# Mutating a nanobody against a Burkholderiales membrane-associated protein

The surface covered by this nanobody is a patch of helices, strands and loops on a membrane-associated protein from Burkholderiales, where hydrophobic and charged side chains lie close together. All structures and binding outcomes here were computed, and none came from an assay.

The target, possibly one domain of the protein: MTAKTFKLVTIYCEAVLESRVIEVFDRLGIVGYTVTECRGRGTHGVRSGNWRMSANVRIEVMCDVDTSDRLNEALMPYDRDYGLLVVRSDVEVLN

The starting nanobody: QVQLQESGGGLVQAGGSLRLSCAASGNTSNIFLMGWYRQAPGKEREFVAAINLFGSTKYADSVKGRFTISRDNAKNTVYLQMNSLKPEDTAVYYCASSARKYWGQGTQVTVSS

Modelled complex:
Amino acid sequence: MTAKTFKLVTIYCEAVLESRVIEVFDRLGIVGYTVTECRGRGTHGVRSGNWRMSANVRIEVMCDVDTSDRLNEALMPYDRDYGLLVVRSDVEVLN
Amino acid sequence: QVQLQESGGGLVQAGGSLRLSCAASGNTSNIFLMGWYRQAPGKEREFVAAINLFGSTKYADSVKGRFTISRDNAKNTVYLQMNSLKPEDTAVYYCASSARKYWGQGTQVTVSS
Repeated sequence: MTAKTFKLVTIYCEAVLESRVIEVFDRLGIVGYTVTECRGRGTHGVRSGNWRMSANVRIEVMCDVDTSDRLNEALMPYDRDYGLLVVRSDVEVLN
Repeated sequence: QVQLQESGGGLVQAGGSLRLSCAASGNTSNIFLMGWYRQAPGKEREFVAAINLFGSTKYADSVKGRFTISRDNAKNTVYLQMNSLKPEDTAVYYCASSARKYWGQGTQVTVSS
């Protein structure tokens, strides 16, 4: 059996945007994701009130390449203007 | 390219059951997400259920508790078990994959009162 290669889409955003991202997931029929509370400093400037390490989230979705493309397309209205970063990496499912 | 083929539709009395199948063929090695949508005459296509490679599922509120989605990864096939059918479930049911990039041709489900 050839190992299957999939994509891991990782979305970084302020916690207030989490519900908007989930709405996109619902529209696309995406199921199965992980949300992790986190802290960070972005290259797009300082978020207001974020000096106290207030809520940011990392949202991870494992999916196929076609789904990852559609997800990125759907998230474009939120990316640079709202401090949303979308990255994609290759992963192998080992089990 | 992925091809999706639905089967299992038909006419059934209210309260009855049907099981739909969707077989995927073509370049199937990377299909992570599969699901079902439906379209009643004069209405927009709506989400019914989805399942990913690990078995995580999501259902529309209108079908929760009555419909069950499952998949057989060895056969690249997804199933929709529809119980306690209502006339409101009458629609063409479509299989979709990869966040609605690929669609089947649809199978008609008609629930008579």

Numbering runs sequentially along each chain, without an antibody scheme. Mutations are always in the binder, usually in its binding loops, CDR1 to CDR3. Each variant was compared with the parent sequence, meaning the best design up to that point.

Variant 1. F32E replaced an aromatic ring in CDR1 with an acid. The starting design had no reliable placement on the target, so F32 had no known partners. Checked in silico, the mutation looked like a downgrade. The variant could not be placed either, leaving no contacts to explain the result.

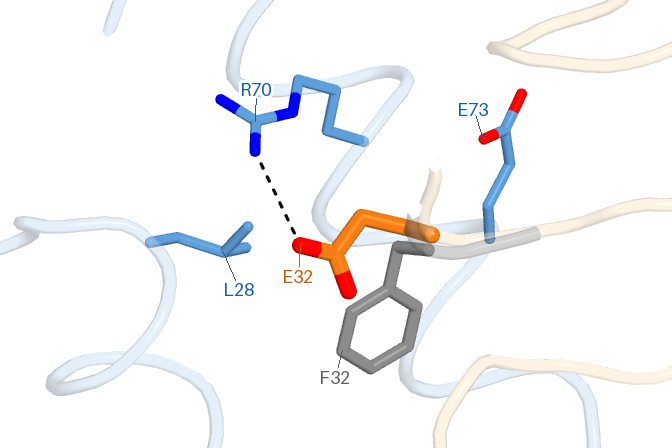
F32E near target L28, R70 and E73, with the old binder laid onto the new pose, the old side chain gray, the new one orange and target residues blue. Each close-up shows one of several predicted models, with close polar atoms joined by dashes; the text follows the consensus of the predictions, so the two can differ.

Variant 2. I31V, F32L and L33M changed three hydrophobic CDR1 residues, and K101G removed a CDR3 charge. None had assignable contacts. Built from the parent sequence, this variant was predicted to be the weaker binder. Its position remained uncertain, and no single mutation could be blamed.

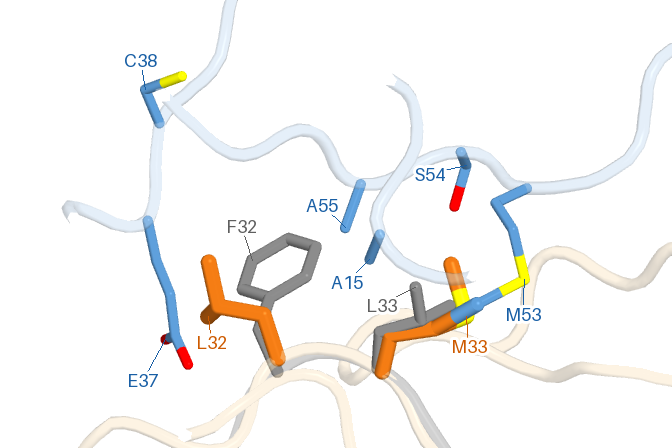
F32L and L33M near target E37, C38 and M53, with the old binder laid onto the new pose.

Variant 3. N30S in CDR1, L53I in CDR2, and S98R and R100K in CDR3 also altered residues without known partners. The thing to know is that together they weakened the predicted interaction. Again, there was no dependable interface to interpret.

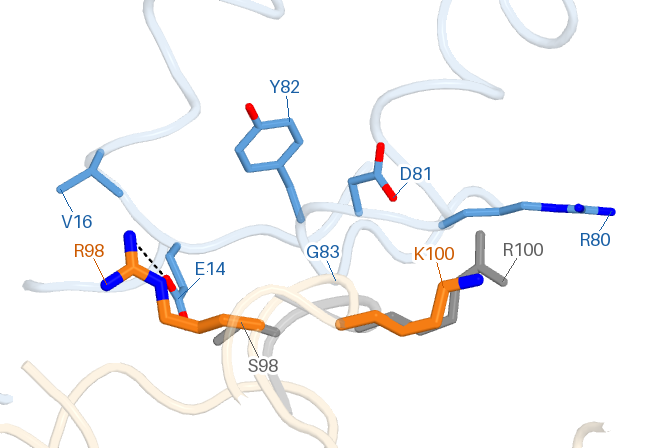
S98R and R100K near target E14, D81 and Y82, with the old binder laid onto the new pose.

Variant 4. I31V, now alone, trimmed one carbon from a CDR1 residue with no established contacts. The computed outcome was a more stable complex, and this became the parent sequence. The binder now had a credible pose, although V31 only grazed target D64. So light a contact hardly explains the gain; the smaller residue may have helped the loop settle.

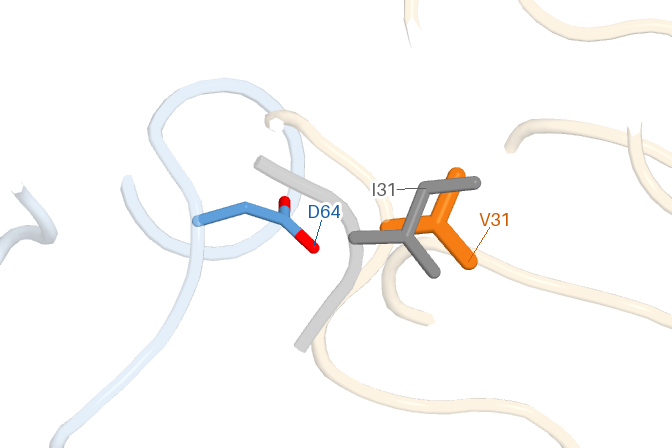
I31V beside target D64.

Variant 5. This combined N30L, S56A, S98G and K101R. Binder N30 had brushed target D64 and V65, and S56, in CDR2, had brushed target V31 and G32. S98 had hydrogen-bonded to target D64, and K101 had formed a salt bridge with target D66. With these mutations applied, predicted binding went down. The pose became uncertain, possibly in part because glycine lacks serine's hydrogen-bonding hydroxyl.

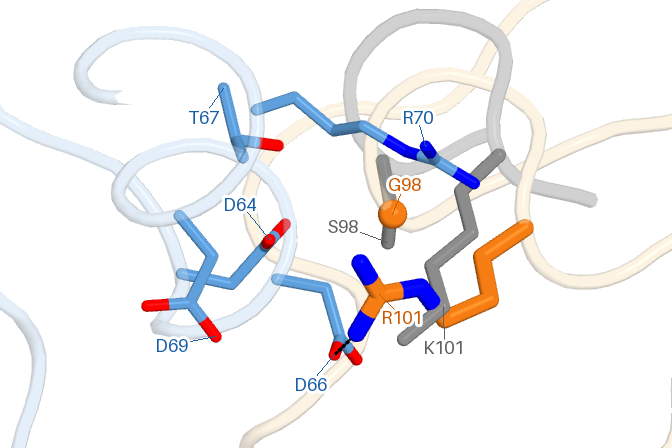
S98G and K101R near target D64, D66, T67 and R70.

Variant 6. S56M, S98D, R100W and K101G revisited three of those positions and added R100, which had packed against target L28 and hydrogen-bonded to the backbone of target R27. In silico, the set looked like a step down. No reliable pose remained. Removing two positive charges and adding a negative one probably suited the target's acidic D64 and D66 poorly.

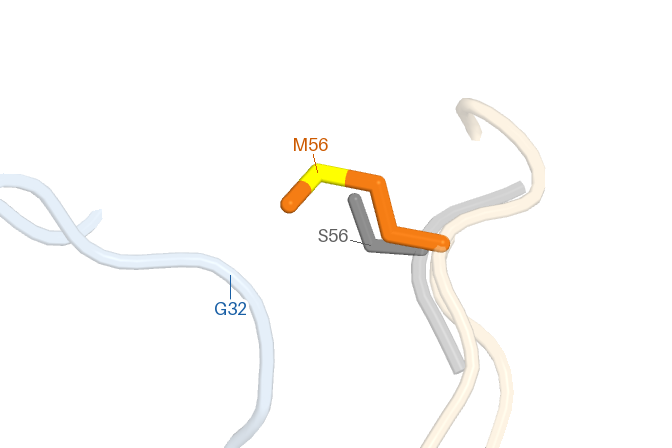
S56M near target G32, with the variant laid onto the earlier design's pose.

Variant 7. F54P removed a CDR2 ring that had rested against target M62 and V93. The variant was predicted to bind about as well as the parent sequence, which was kept. Proline made no steady contact, but the backbone of binder A99 gained a hydrogen bond to target T67. That may have offset the lost packing, or the ring may have contributed little in this parent.

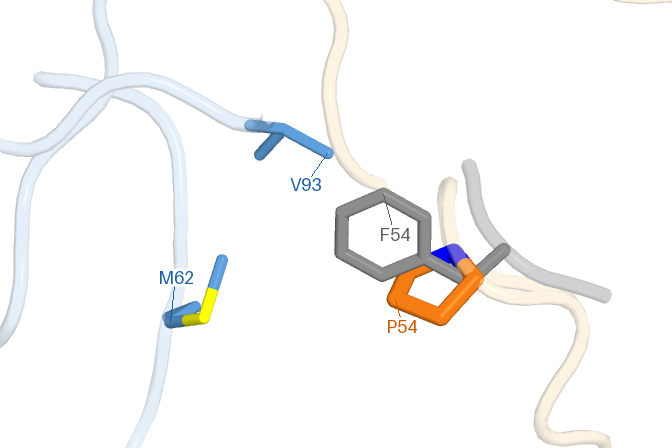
F54P beside target M62 and V93.

Variant 8. S98K and K101R altered the CDR3 residues that bonded to target D64 and D66, respectively. Together they greatly weakened the modelled interaction. The binder lost its defined placement, even though positive charges might seem ideal beside two aspartates. Side-chain size and geometry probably mattered more than charge alone.

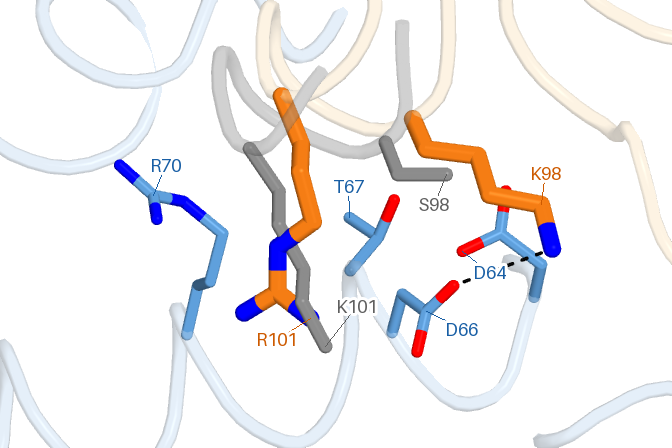
S98K and K101R near target D64, D66, T67 and R70.

Variant 9. S98T added a methyl group to the serine that hydrogen-bonded to target D64. The predicted outcome was a strongly destabilized complex. No trustworthy pose was found, despite the retained hydroxyl. Threonine branches right beside the backbone, which may have crowded this spot or distorted CDR3.

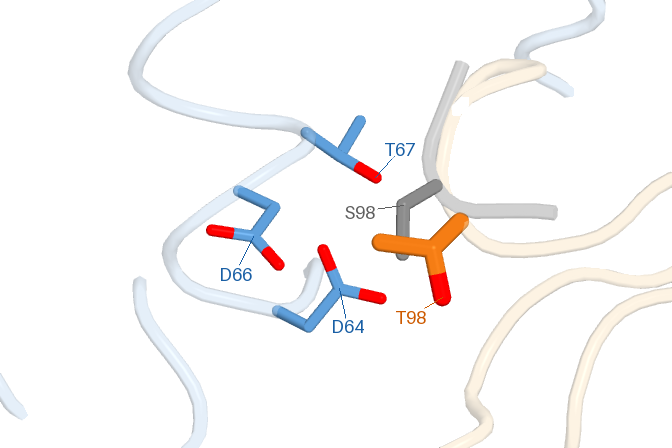
S98T near target D64, D66 and T67.

Variant 10. F32E, L33N, L53Y and K101T touched all three loops. F32 had packed against target F6, M62, C63 and D64, with its backbone hydrogen-bonded to D64. L33 had leaned on target I30, L53 on target F6, and K101 had paired with target D66. With all four applied, predicted binding rose sharply, giving a new parent sequence.

E32 kept the backbone bond and most of the packing, despite sitting near the like charge of target D64. N33 hydrogen-bonded to target T67, T101 did so to target R70, and Y53 covered target K4 as well as F6. Binder N30 gained bonds to the backbone of target V65 and D66, while S98 lost its bond to D64 and A99 its backbone bond to R70. The new polar contacts and broader ring plausibly helped, but none was tested separately. F32E had fared worse alone in the starting design, so context may have mattered.

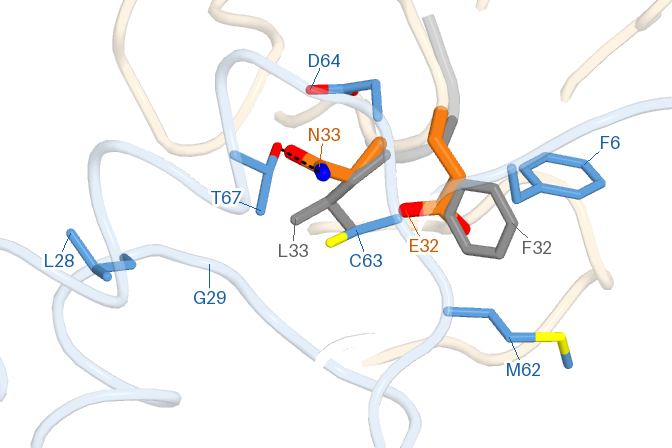
F32E and L33N among target F6, M62, C63, D64 and T67.

Variant 11. N52T changed a CDR2 residue packed against target V31, and S98G removed a side chain that now only skimmed target D64, D66, T67 and R70. The resulting variant was predicted to be a much weaker binder. It had no settled pose. Glycine may have loosened CDR3, or threonine may have fitted poorly against the target's valine.

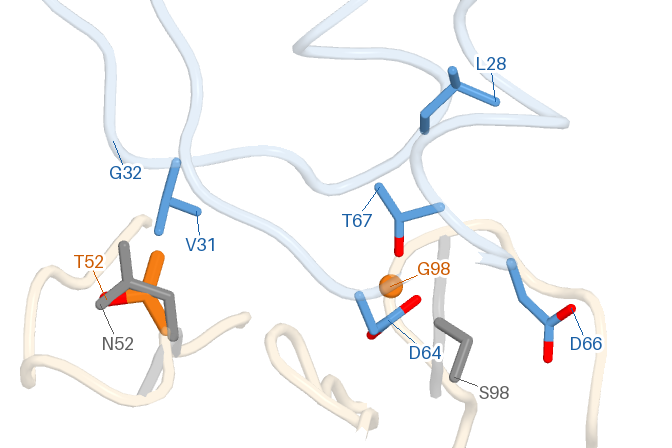
S98G and N52T near target V31, D64 and D66, with the variant laid onto the earlier design's pose.

Variant 12. Y53E replaced the ring lying on target K4 and F6, while S98Y enlarged the serine near target D64 and D66. The pair severely weakened the predicted interaction. The pose was no longer dependable. Lost aromatic packing at position 53 and crowding at 98 were both plausible causes.

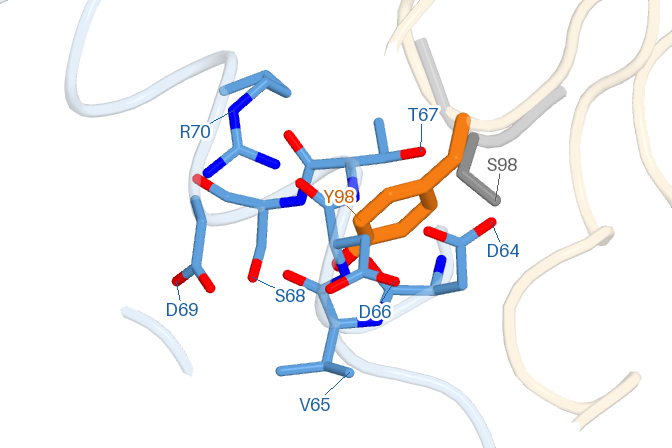
S98Y near target D64, D66, T67 and R70, with the variant laid onto the earlier design's pose.

Variant 13. This combined S29N, E32Q, F54L and A99L. S29, in CDR1, had grazed target K4, and E32 had contacted target F6, C63 and D64. F54 had packed against target F6, M62 and V93. A99 had nestled against target T67 and R70, its backbone bonded to T67. The computed outcome was a far less stable complex, with no clear placement. Leucine may have been too bulky at 99, and any benefit from neutralizing E32 could not be seen.

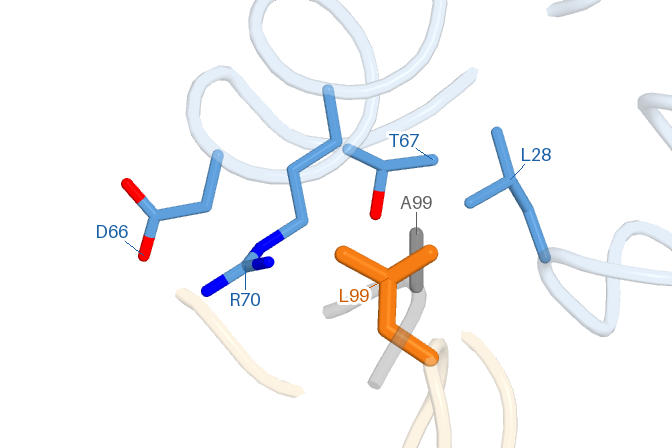
A99L near target L28, D66, T67 and R70.

Variant 14. A50F enlarged a CDR2 alanine that had lightly touched target G29 and V31. With this mutation, predicted binding fell steeply. The binder could no longer be placed reliably, suggesting that there was too little room for a ring. A light contact need not mean an empty pocket.

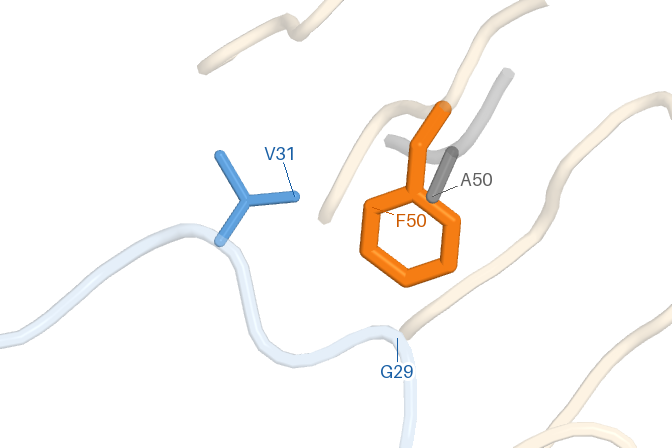
A50F beside target G29 and V31.

Variant 15. Y53D exchanged the tyrosine on target K4 and F6 for a short acid. Checked in silico, it looked like a major downgrade. No credible pose survived. Aspartate could in principle pair with the lysine, but probably could not replace the nonpolar surface that leucine and tyrosine had both offered to F6.

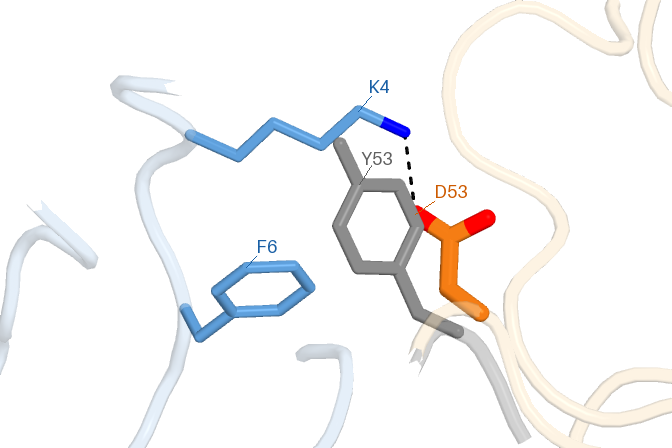
Y53D beside target K4 and F6.

Variant 16. S98N and R100Q put two amides in CDR3. S98 had made only glancing contacts, while R100 had packed against target L28 and bonded to the backbone of target R27. This variant was predicted to be the stronger binder and became the parent sequence.

N98 packed against target D64 and D66 and hydrogen-bonded to D66. Q100 kept the R27 bond and added one from its own backbone to target R70. Binder A99 gained packing on L28 and a backbone bond to R70, and S29 gained a backbone bond to K4. In exchange, N30 lost its packing and backbone contact with target D66, and T101 its bond to R70. Asparagine may have reached D66 better than serine, and glutamine may have eased repulsion near the target's arginines, but their effects were not separated.

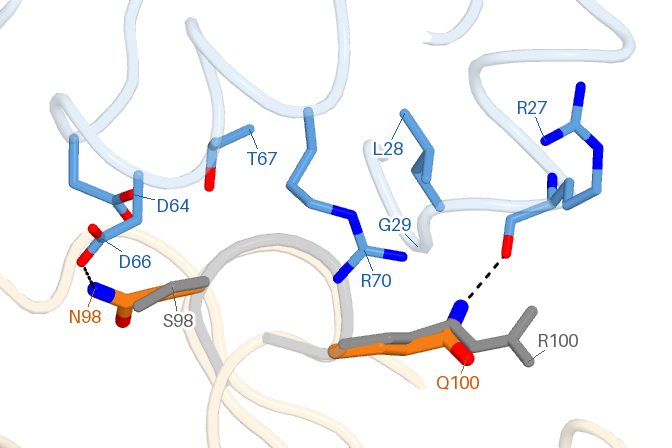
S98N and R100Q among target R27, L28, D64, D66 and R70.

Variant 17. This combined N33E, I51V, N52E and Y102H. N33 had hydrogen-bonded to target T67. In CDR2, I51 had grazed target V31 and N52 had packed against it. Y102, in CDR3, had packed against and hydrogen-bonded to target D66. Together the mutations greatly weakened the modelled interaction and left the pose uncertain. Two added acids may have been unwelcome on a surface already carrying aspartates, though the other changes could also have contributed.

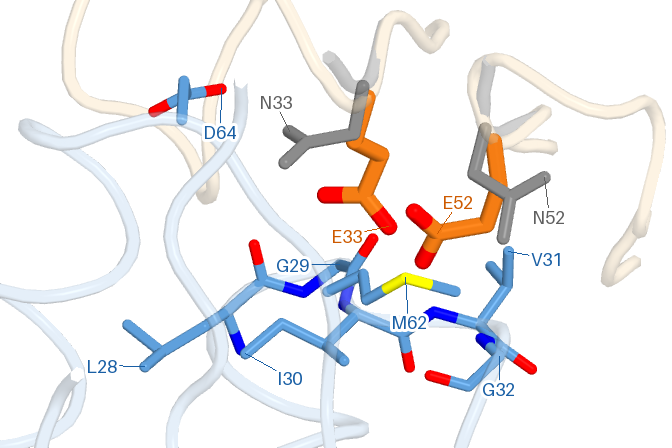
N33E and N52E near target V31, M62 and D64, with the variant laid onto the earlier design's pose.

The best design overall was variant 16, carrying I31V, F32E, L33N, L53Y, S98N, R100Q and K101T. Its predicted binding was far better than that of the start, and its interface was modelled with confidence.

Its sequence: QVQLQESGGGLVQAGGSLRLSCAASGNTSNVENMGWYRQAPGKEREFVAAINYFGSTKYADSVKGRFTISRDNAKNTVYLQMNSLKPEDTAVYYCASNAQTYWGQGTQVTVSS

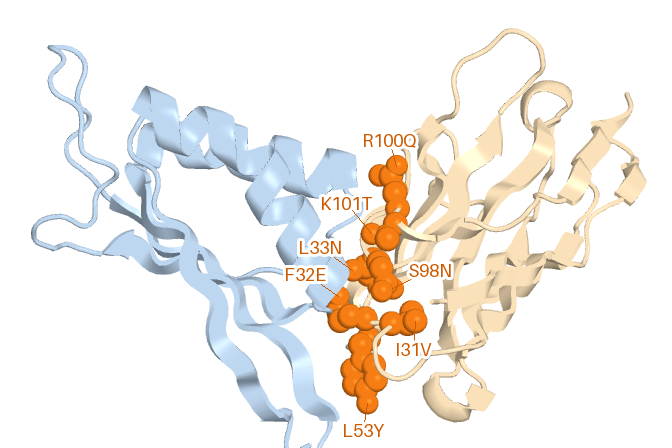
The final complex, with the target pale blue, the binder pale orange and side chains that differ from the start as orange spheres.

The predictions favored a binder that served two kinds of surface. On the target's strands, K4, F6, M62 and V93 were covered by aromatic Y53 and F54, although F54 had been replaceable in an earlier parent. Binder position 32 packed alongside and bonded to target D64 through its backbone, with no evidence that its negative charge helped. Around target D66, T67 and R70, the predictions favored neutral hydrogen-bonding residues, namely N30, N33, N98, Q100 and Y102, together with compact A99 and T101. Binder N52 and K58 covered target V31, and K58 formed a salt bridge with target D26, though it was never varied.

The predictions also favored valine over isoleucine at binder position 31. The clearest things to avoid were a bulky ring at 50, an acid at 53 and threonine at 98. Glycine, charged residues and tyrosine at 98 also fared poorly, but only in combination with other mutations.